# An antibody Fv against a K Homology domain from Emiliania huxleyi

The starting design was an antibody Fv, modelled against a K Homology domain-containing protein from Emiliania huxleyi. All structures and binding outcomes here are computational predictions, not experimental measurements.

Target sequence: PRVLKLLFPHNSCGVVMGRGGEFIRQLITATGASVRISQPSEMIVATQERVVTISGNVAAVDAAQDAIFQRM

Starting design: VH: QVQLVQSGAEVKKPGASVKLSCKASGYTFTDYAIHWVRQAPGQSLEWLGWIRVADGDTQYSQKFQDRVTITRDTSARTSYMELSSLRSGDTAVYFCARSEDGYPPTKLDYWGKGTLVTVSS VL: DIQMTQSPDSLAVSLGERATINCKSSQSLYYSSDKKNYLAWYQQKPGQPPKVLIYWASTRFSGVPDRFSASGSGTDFTLTISSLQAADVAVYYCHQGYSSPQTFGQGTKVEIK

Predicted starting complex, target first:
């Protein structure tokens, strides 16, 4: 198992969510990875960043990471 | 200090529409989602949908997607829920509630007092 | 849709005694990425909106008395009131935020015996 944590500006987390949360749900289904976006109350206050956490087997995590970056 | 203030009770006839409001105060409105949840007399809670305030994006329960519309006015700090083609089974108290906009949502931490909608023939 | 089933439907408990409410989900609510269960508990008194008590299956919301505690993982969850007080007479609901549509249990009414 692998865990990857990505830092996103607070105001950019919508990219990972997608319209209606559709992107993040489709991402989870398509890759088998578990994907979480931290709540604003968990934000790194000093940098105004939130954590996107991806976990699963290596292939699942790599696929999820690639898909997220393609949307950026 | 977080408050969600809902509009007053409505009495409607079958076939009509109702539009309810939920005005938020005491927090950064655009950092949250507003959910709409109803409760028929003596029944459990039923989720209708939510709106992500920052971009206005919505998701609806499939049961209601043909009849419900959730919107927001960011400058007025208000969310609206419109339910069309009302029937007697729509008689319920309609709540708005907020959640933080992370994924998945963790809790509906503050709720409005609810608006009673009565649909009578 | 994830079905949430509570037991019992109604519970009568003497003042100062322990009340235990169970909630079962039709699918796991465990999220491996953060090791959290996306299950919350709400209290609702007559004429009032629900109030959140617990989120992430076991985390007490700010201001909730420590006589309220909760546990569970996956599909089986429990809310416990360690010493029932008169103010605790209410209906209690479990709620899943794991997947859309969000769903609630049917409720458990807690009353004084």
């Amino acid at each position: 198992p692998r865990v990857l944590k990505l830092l996103f500006p607070h105001n950019s987390c919508g990219v990972v969510m997608g319209r209606g949360g559709e992107f993040i749900r489709q991402l989870i289904t398509a890759t088998g990875a578990s994907v979480r976006i931290s709540q604003p109350s968990e934000m790194i206050v000093a940098t105004q960043e939130r954590v996107v956490t991806i976990s699963g087997n290596v292939a699942a995590v790599d696929a999820a990471q690639d898909a997220i970056f393609q949307r950026m | 200090q977080v408050q969600l203030v809902q509009s007053g009770a409505e009495v409607k006839k079958p076939g009509a529409s109702v539009k309810l409001s939920c005005k938020a105060s005491g927090y950064t409105f655009t950092d949250y989602a507003i959910h709409w949840v109803r409760q028929a007399p003596g029944q459990s809670l039923e989720w209708l949908g939510w709106i992500r305030v920052a971009d206005g994006d919505t998701q609806y329960s499939q049961k209601f997607q043909d009849r419900v519309t959730i919107t927001r006015d960011t400058s007025a700090r208000t969310s609206y829920m419109e339910l069309s083609s009302l029937r007697s089974g729509d008689t319920a108290v309609y709540f708005c509630a907020r959640s933080e906009d992370g994924y998945p949502p963790t809790k509906l931490d503050y709720w409005g007092k609810g608006t009673l909608v009565t649909v009578s023939s | 849709d994830i079905q949430m089933t509570q037991s019992p439907d109604s519970l009568a408990v003497s003042l100062g005694e322990r009340a235990t409410i169970n909630c079962k989900s039709s699918q796991s609510l465990y999220y491996s990425s953060d090791k959290k269960n996306y299950l919350a508990w709400y209290q609702q008194k007559p004429g009032q909106p629900p109030k959140v008590l617990i989120y992430w299956a076991s985390t007490r919301f700010s201001g909730v008395p420590d006589r309220f505690s909760a546990s569970g993982s996956g599909t089986d969850f429990t809310l416990t009131i360690s010493s029932l007080q008169a103010a605790d007479v209410a209906v209690y609901y479990c709620h899943q935020g794991y997947s859309s549509p969000q769903t609630f249990g049917q409720g458990t009414k807690v009353e004084i015996k």

Numbering runs sequentially along each chain, without an antibody scheme.

At the outset, heavy CDR-H3 lay across the target's Gln39, Pro40 and Ser41, and reached its Met17 and Arg50. CDR-H1 touched target His10, and CDR-H2 met the stretch from Met17 to Gly20. Light CDR-L1 sat along the target strand carrying Ser34, Val35 and Arg36.

## Heavy p.Glu100Ser

Per the model, heavy p.Glu100Ser probably lowered affinity sharply. In CDR-H3, the glutamate had rested against target Gln39, Pro40 and Ser41, hydrogen bonding to both the backbone and side chain of Ser41. With serine, no reliable binding arrangement emerged, perhaps because it was too short to make those bonds. The starting design remained the current lead.

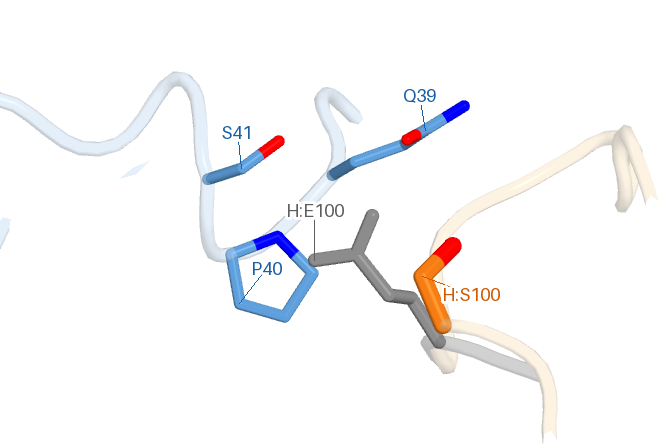
Heavy p.Glu100Ser beside target Gln39, Pro40 and Ser41, with the old side chain gray, the new one orange and target residues blue. Throughout, dashed lines are the polar contacts of just the one model drawn; some don't hold up in repeat predictions, and the text doesn't count them.

## Heavy p.Ala54Leu and light p.Lys35Gly

With heavy p.Ala54Leu and light p.Lys35Gly introduced, the predicted verdict was improvement, and both were carried forward. In CDR-H2, alanine had made no lasting contact, whereas leucine reached target Asn11. Light position 35, in CDR-L1, stayed clear of the target. Heavy Asp31 also gained packing on target Pro40, while heavy Glu100 lost its packing on Ser41. Leucine's reach was a plausible cause, but this variant could not separate the changes.

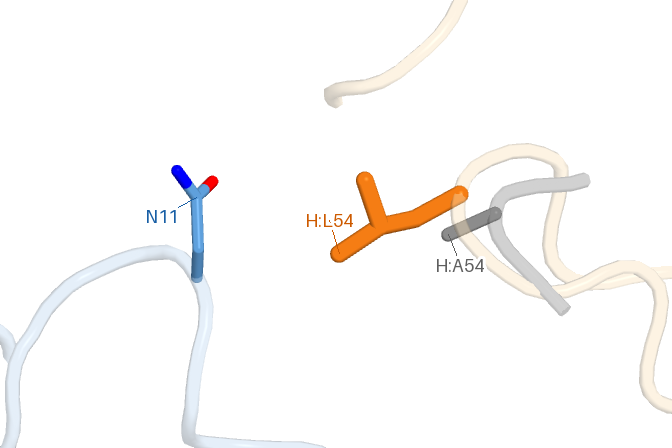
Heavy p.Ala54Leu beside target Asn11.

## Heavy p.Leu54Phe and light p.Asp34Glu

When heavy p.Leu54Phe and light p.Asp34Glu entered the current lead, predicted binding declined, so neither was kept. Phenylalanine still lay against target Asn11, and the CDR-L1 glutamate retained aspartate's packing and salt bridge with target Arg36. Nearby, light Ser33 lost a backbone hydrogen bond to target Ser55. Either larger side chain may have nudged the fit, but the contacts did not say which.

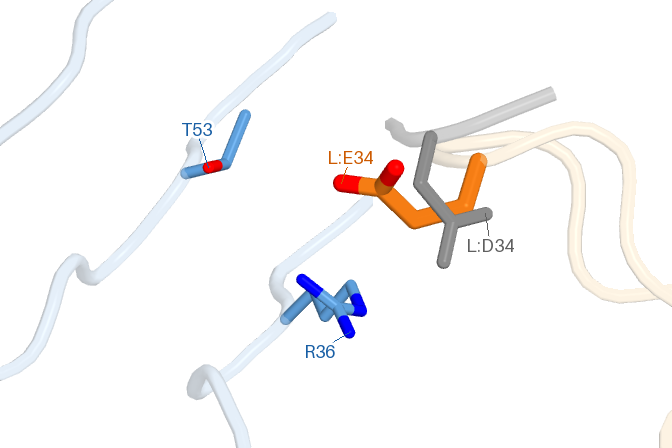
Light p.Asp34Glu beside target Arg36 and Thr53.

## Heavy p.Tyr103His and light p.Ser33Glu

Heavy p.Tyr103His with light p.Ser33Glu made the Fv a far worse predicted binder, and both were dropped. The CDR-H3 tyrosine had covered target Met17, Ile24 and Ile37 and paired backbones with Ile37. Light Ser33 had hydrogen bonded to target Ser34 and Ser55. The model could not place this variant with confidence. Histidine may have been too polar for that greasy patch, or glutamate too large for the serine's place.

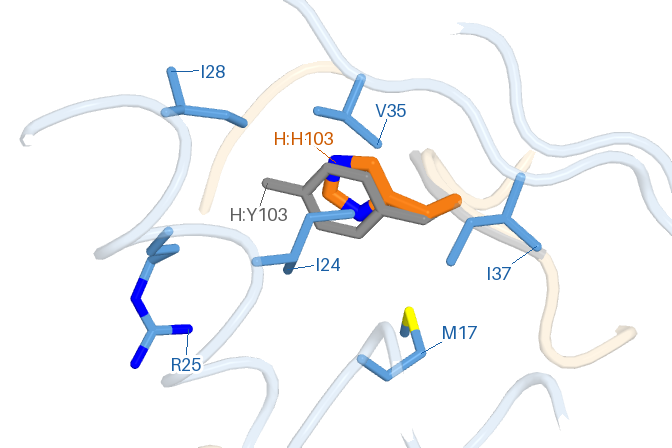
Heavy p.Tyr103His among target Met17, Ile24, Arg25, Ile28, Val35 and Ile37.

## Heavy p.Asp31Tyr

The heavy p.Asp31Tyr variant showed enhanced binding in the prediction and became the current lead. In CDR-H1, aspartate had hydrogen bonded to target His10 and touched Pro40. Tyrosine gave up that bond but lay against His10, Pro40 and Met43 together. A broad ring apparently suited this largely nonpolar surface better than a small charged group.

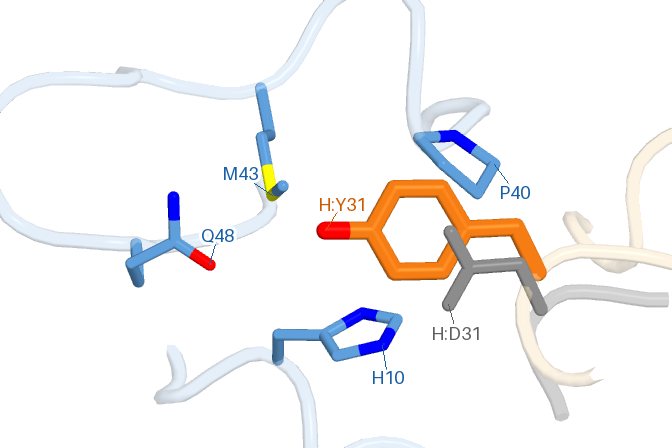
Heavy p.Asp31Tyr among target His10, Pro40, Met43 and Gln48.

## Heavy p.Thr106Lys

According to the model, heavy p.Thr106Lys probably weakened binding greatly, and it was set aside. This CDR-H3 threonine had only grazed target Gln39, yet lysine left no dependable model of the complex. Losing so faint a contact hardly explained that. The added positive charge may have been unwelcome on an arginine-rich face.

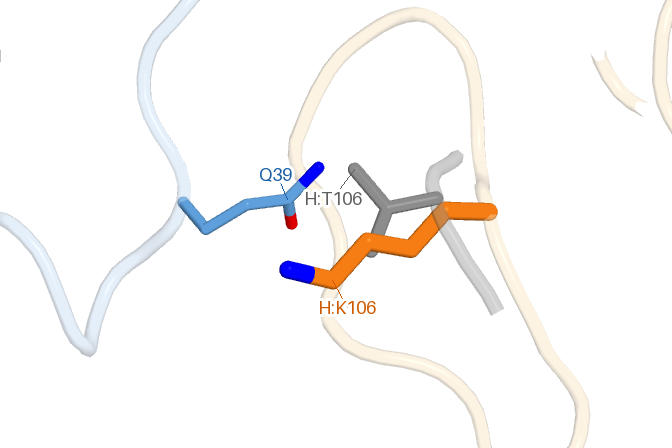
Heavy p.Thr106Lys beside target Gln39.

## Heavy p.Tyr103Val

Once heavy p.Tyr103Val was introduced, the computed verdict was better binding, giving a new current lead. Valine kept the contact with target Met17 and added Gly21, but let go of Ile24 and Ile37.

Elsewhere, three heavy residues gained hydrogen bonds: Thr30 to target His10, Tyr31 to target Gln48, and Arg52 to the target's Gly14 backbone. Heavy Gln59 and Pro104 lost their bonds to target Gly20 and Gln39, respectively, and light Tyr31 stopped packing on target Val35. A smaller hydrophobic residue seemed to let CDR-H1 and CDR-H2 settle more favorably.

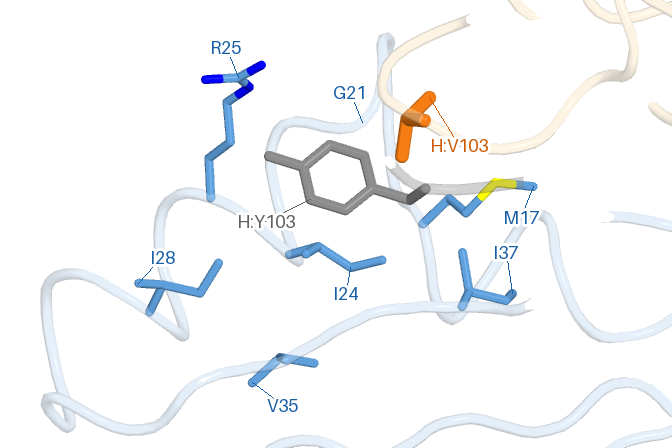
Heavy p.Tyr103Val among target Met17, Gly21, Ile24, Arg25, Ile28, Val35 and Ile37.

## Heavy p.Asp101Ser

When heavy p.Asp101Ser was put into the current lead, modelled binding fell steeply, so aspartate stayed. From CDR-H3, it had formed a salt bridge with target Arg50. Neutral serine could not replace that pairing, and the variant's placement became uncertain, suggesting that the bridge was an anchor.

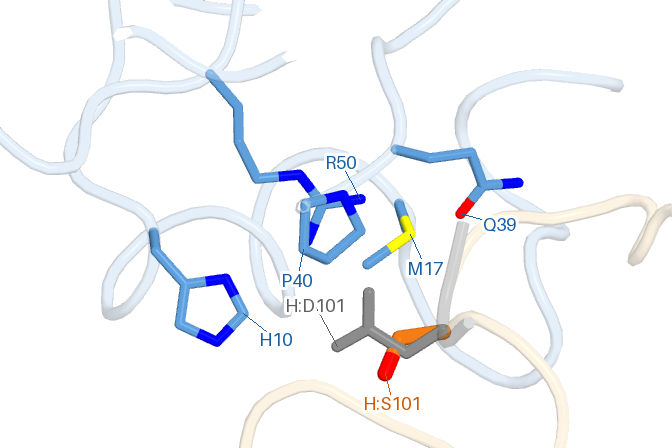
Heavy p.Asp101Ser, laid onto the earlier design's pose, with target His10, Met17, Gln39, Pro40 and Arg50.

## Heavy p.Tyr31Arg and heavy p.Asp101Gly

Together, heavy p.Tyr31Arg and p.Asp101Gly made the Fv bind much worse in the model, and neither was retained. They removed both the ring that met target His10, Pro40, Met43 and Gln48 and the acid that paired with target Arg50. No trustworthy complex resulted. Given the serine variant, losing the acid might have sufficed, so arginine's own effect remained unknown.

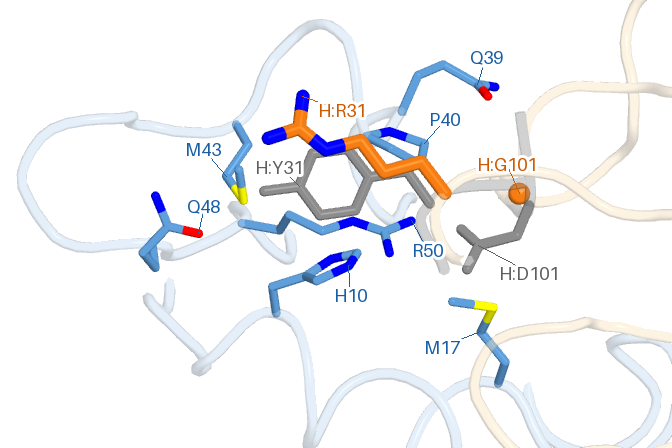
Heavy p.Tyr31Arg and p.Asp101Gly with target His10, Met17, Gln39, Pro40, Met43, Gln48 and Arg50.

## Heavy p.Asp57Leu

For the heavy p.Asp57Leu variant, predicted binding was greatly diminished, and the current lead stood. The CDR-H2 aspartate had lain against target Arg19 and hydrogen bonded to the Gly20 backbone. Leucine, whose side chain cannot hydrogen bond, touched Gly14 instead, and the Fv shifted.

Heavy Val103 gained packing and backbone pairing with target Ile37, but the recently gained bonds to target His10, Gln48 and Gly14 disappeared. Heavy Arg52 also came close to the like charge of target Arg50. The aspartate had probably been holding its loop in register.

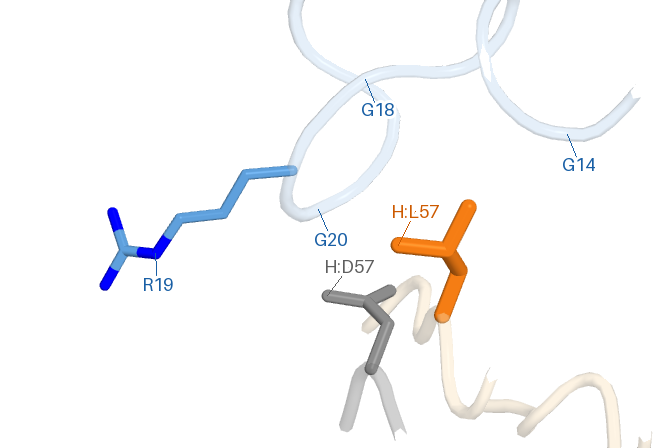
Heavy p.Asp57Leu with target Gly14, Gly18, Arg19 and Gly20.

## Heavy p.Asp55Ile

By the model's account, heavy p.Asp55Ile probably cost a great deal of affinity, and it was discarded. The aspartate had merely brushed target Gly14, yet the isoleucine variant found no convincing fit. The contacts did not explain this. Aspartate may have supported the CDR-H2 turn or supplied useful negative charge.

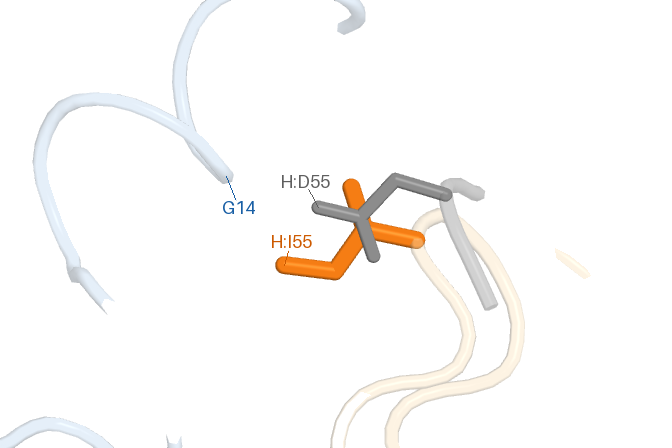
Heavy p.Asp55Ile beside target Gly14.

## Heavy p.Leu54Ala

With heavy p.Leu54Ala restoring the original residue, the predicted verdict was impairment, so leucine stayed. By now it rested on both target His10 and Asn11, whereas alanine scarcely reached His10. Heavy Arg52 and light Tyr31 also lost their bonds to the target backbone at Gly14 and Val35, respectively. This variant isolated the leucine's benefit, which probably came from filling the gap to the target helix.

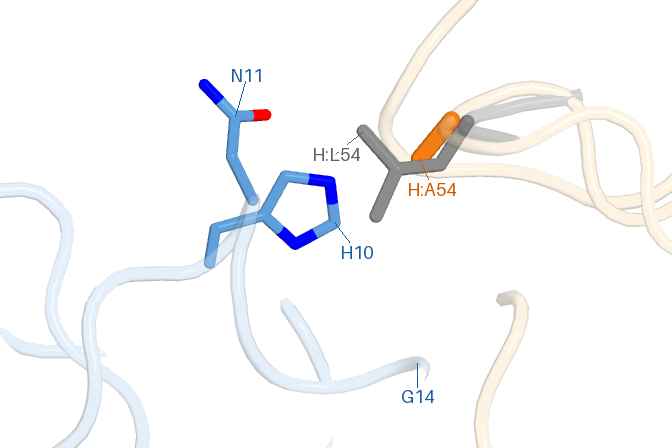
Heavy p.Leu54Ala with target His10, Asn11 and Gly14.

## Heavy p.Arg52Gln and light p.Trp56Lys

When heavy p.Arg52Gln and light p.Trp56Lys were introduced, computed binding declined severely, and both were left behind. The CDR-H2 arginine had hydrogen bonded to the target backbone at Gly14 and Gly18 while lying against Gly14 and Met17. The CDR-L2 tryptophan had no consistent contact in the current lead. The variant could not be positioned reliably. Losing arginine's reach and hydrogen bond donors seemed the likelier cause, although the lysine could have contributed.

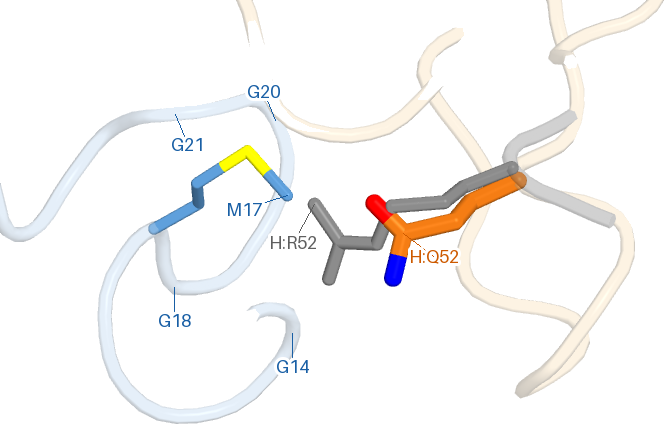
Heavy p.Arg52Gln, laid onto the earlier design's pose, with target Gly14, Met17, Gly18, Gly20 and Gly21.

## Heavy p.Glu100Val and heavy p.Pro104Val

Heavy p.Glu100Val with p.Pro104Val left the Fv a much poorer predicted binder, so the current lead was unchanged. No credible bound arrangement appeared. Valine could not reproduce glutamate's hydrogen bonds to target Ser41, which echoed the serine variant. Proline had only skimmed target Arg25 and Gln39, but may have stiffened CDR-H3, so either change could have mattered.

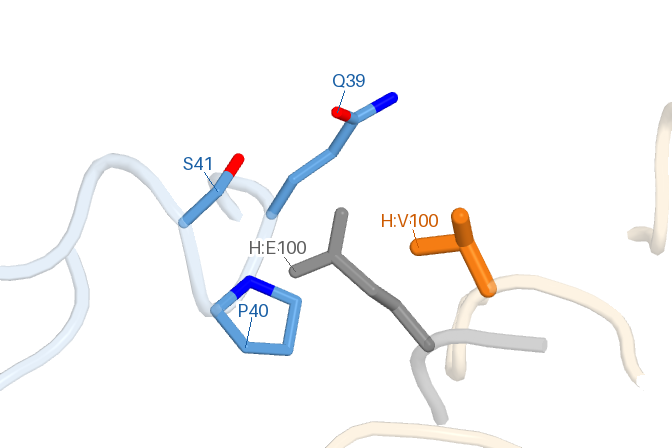
Heavy p.Glu100Val beside target Gln39, Pro40 and Ser41.

## Heavy p.Thr58Ser and heavy p.Thr106Tyr

In the variant combining heavy p.Thr58Ser and p.Thr106Tyr, predicted binding was enhanced, and both changes were kept. In CDR-H2, Thr58 had made no lasting contact, while serine hydrogen bonded through its backbone to target Arg19. Tyr106 settled against target Gln39, which threonine had hardly reached. Neither change could be credited alone, though tyrosine's fit suggested that lysine's earlier trouble was not simply size.

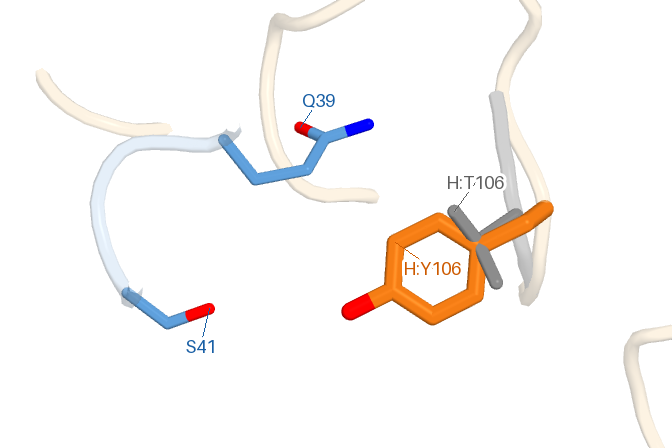
Heavy p.Thr106Tyr beside target Gln39 and Ser41.

## The final design and what the target wanted

That variant was the best overall, with a confidently modelled interface and far better predicted binding than the start. It carried heavy p.Asp31Tyr, p.Ala54Leu, p.Thr58Ser, p.Tyr103Val and p.Thr106Tyr, plus light p.Lys35Gly.

Final design: VH: QVQLVQSGAEVKKPGASVKLSCKASGYTFTYYAIHWVRQAPGQSLEWLGWIRVLDGDSQYSQKFQDRVTITRDTSARTSYMELSSLRSGDTAVYFCARSEDGVPPYKLDYWGKGTLVTVSS VL: DIQMTQSPDSLAVSLGERATINCKSSQSLYYSSDGKNYLAWYQQKPGQPPKVLIYWASTRFSGVPDRFSASGSGTDFTLTISSLQAADVAVYYCHQGYSSPQTFGQGTKVEIK

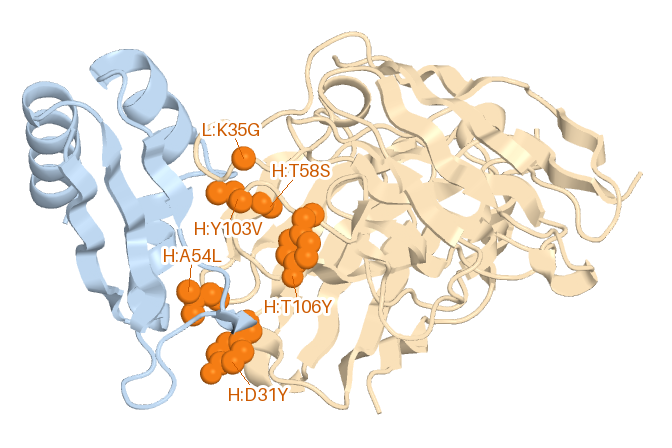
The whole final complex, with the target pale blue, the binder pale orange and side chains that differ from the start as orange spheres.

The predictions favored keeping the heavy chain's polar anchors: Glu100 for target Ser41, Asp101 for target Arg50, and Asp57 for target Arg19 and Gly20. They also favored heavy Asp55, for unclear reasons, and probably heavy Arg52, which bound the target's exposed glycine backbones.

Around those anchors, they favored well-sized nonpolar surfaces on the heavy chain: an aromatic ring at 31 over target His10, Pro40 and Met43, leucine at 54 against target His10 and Asn11, and compact valine at 103 against target Met17. Heavy Ser58 and Tyr106 were supported only as a pair. Light Tyr31 and Ser33 held the target strand at Val35, though neither was tested alone.

The predictions argued against neutralizing those heavy-chain acids, placing lysine at heavy 106 or trimming heavy 54 to alanine, even where the existing contact looked minor.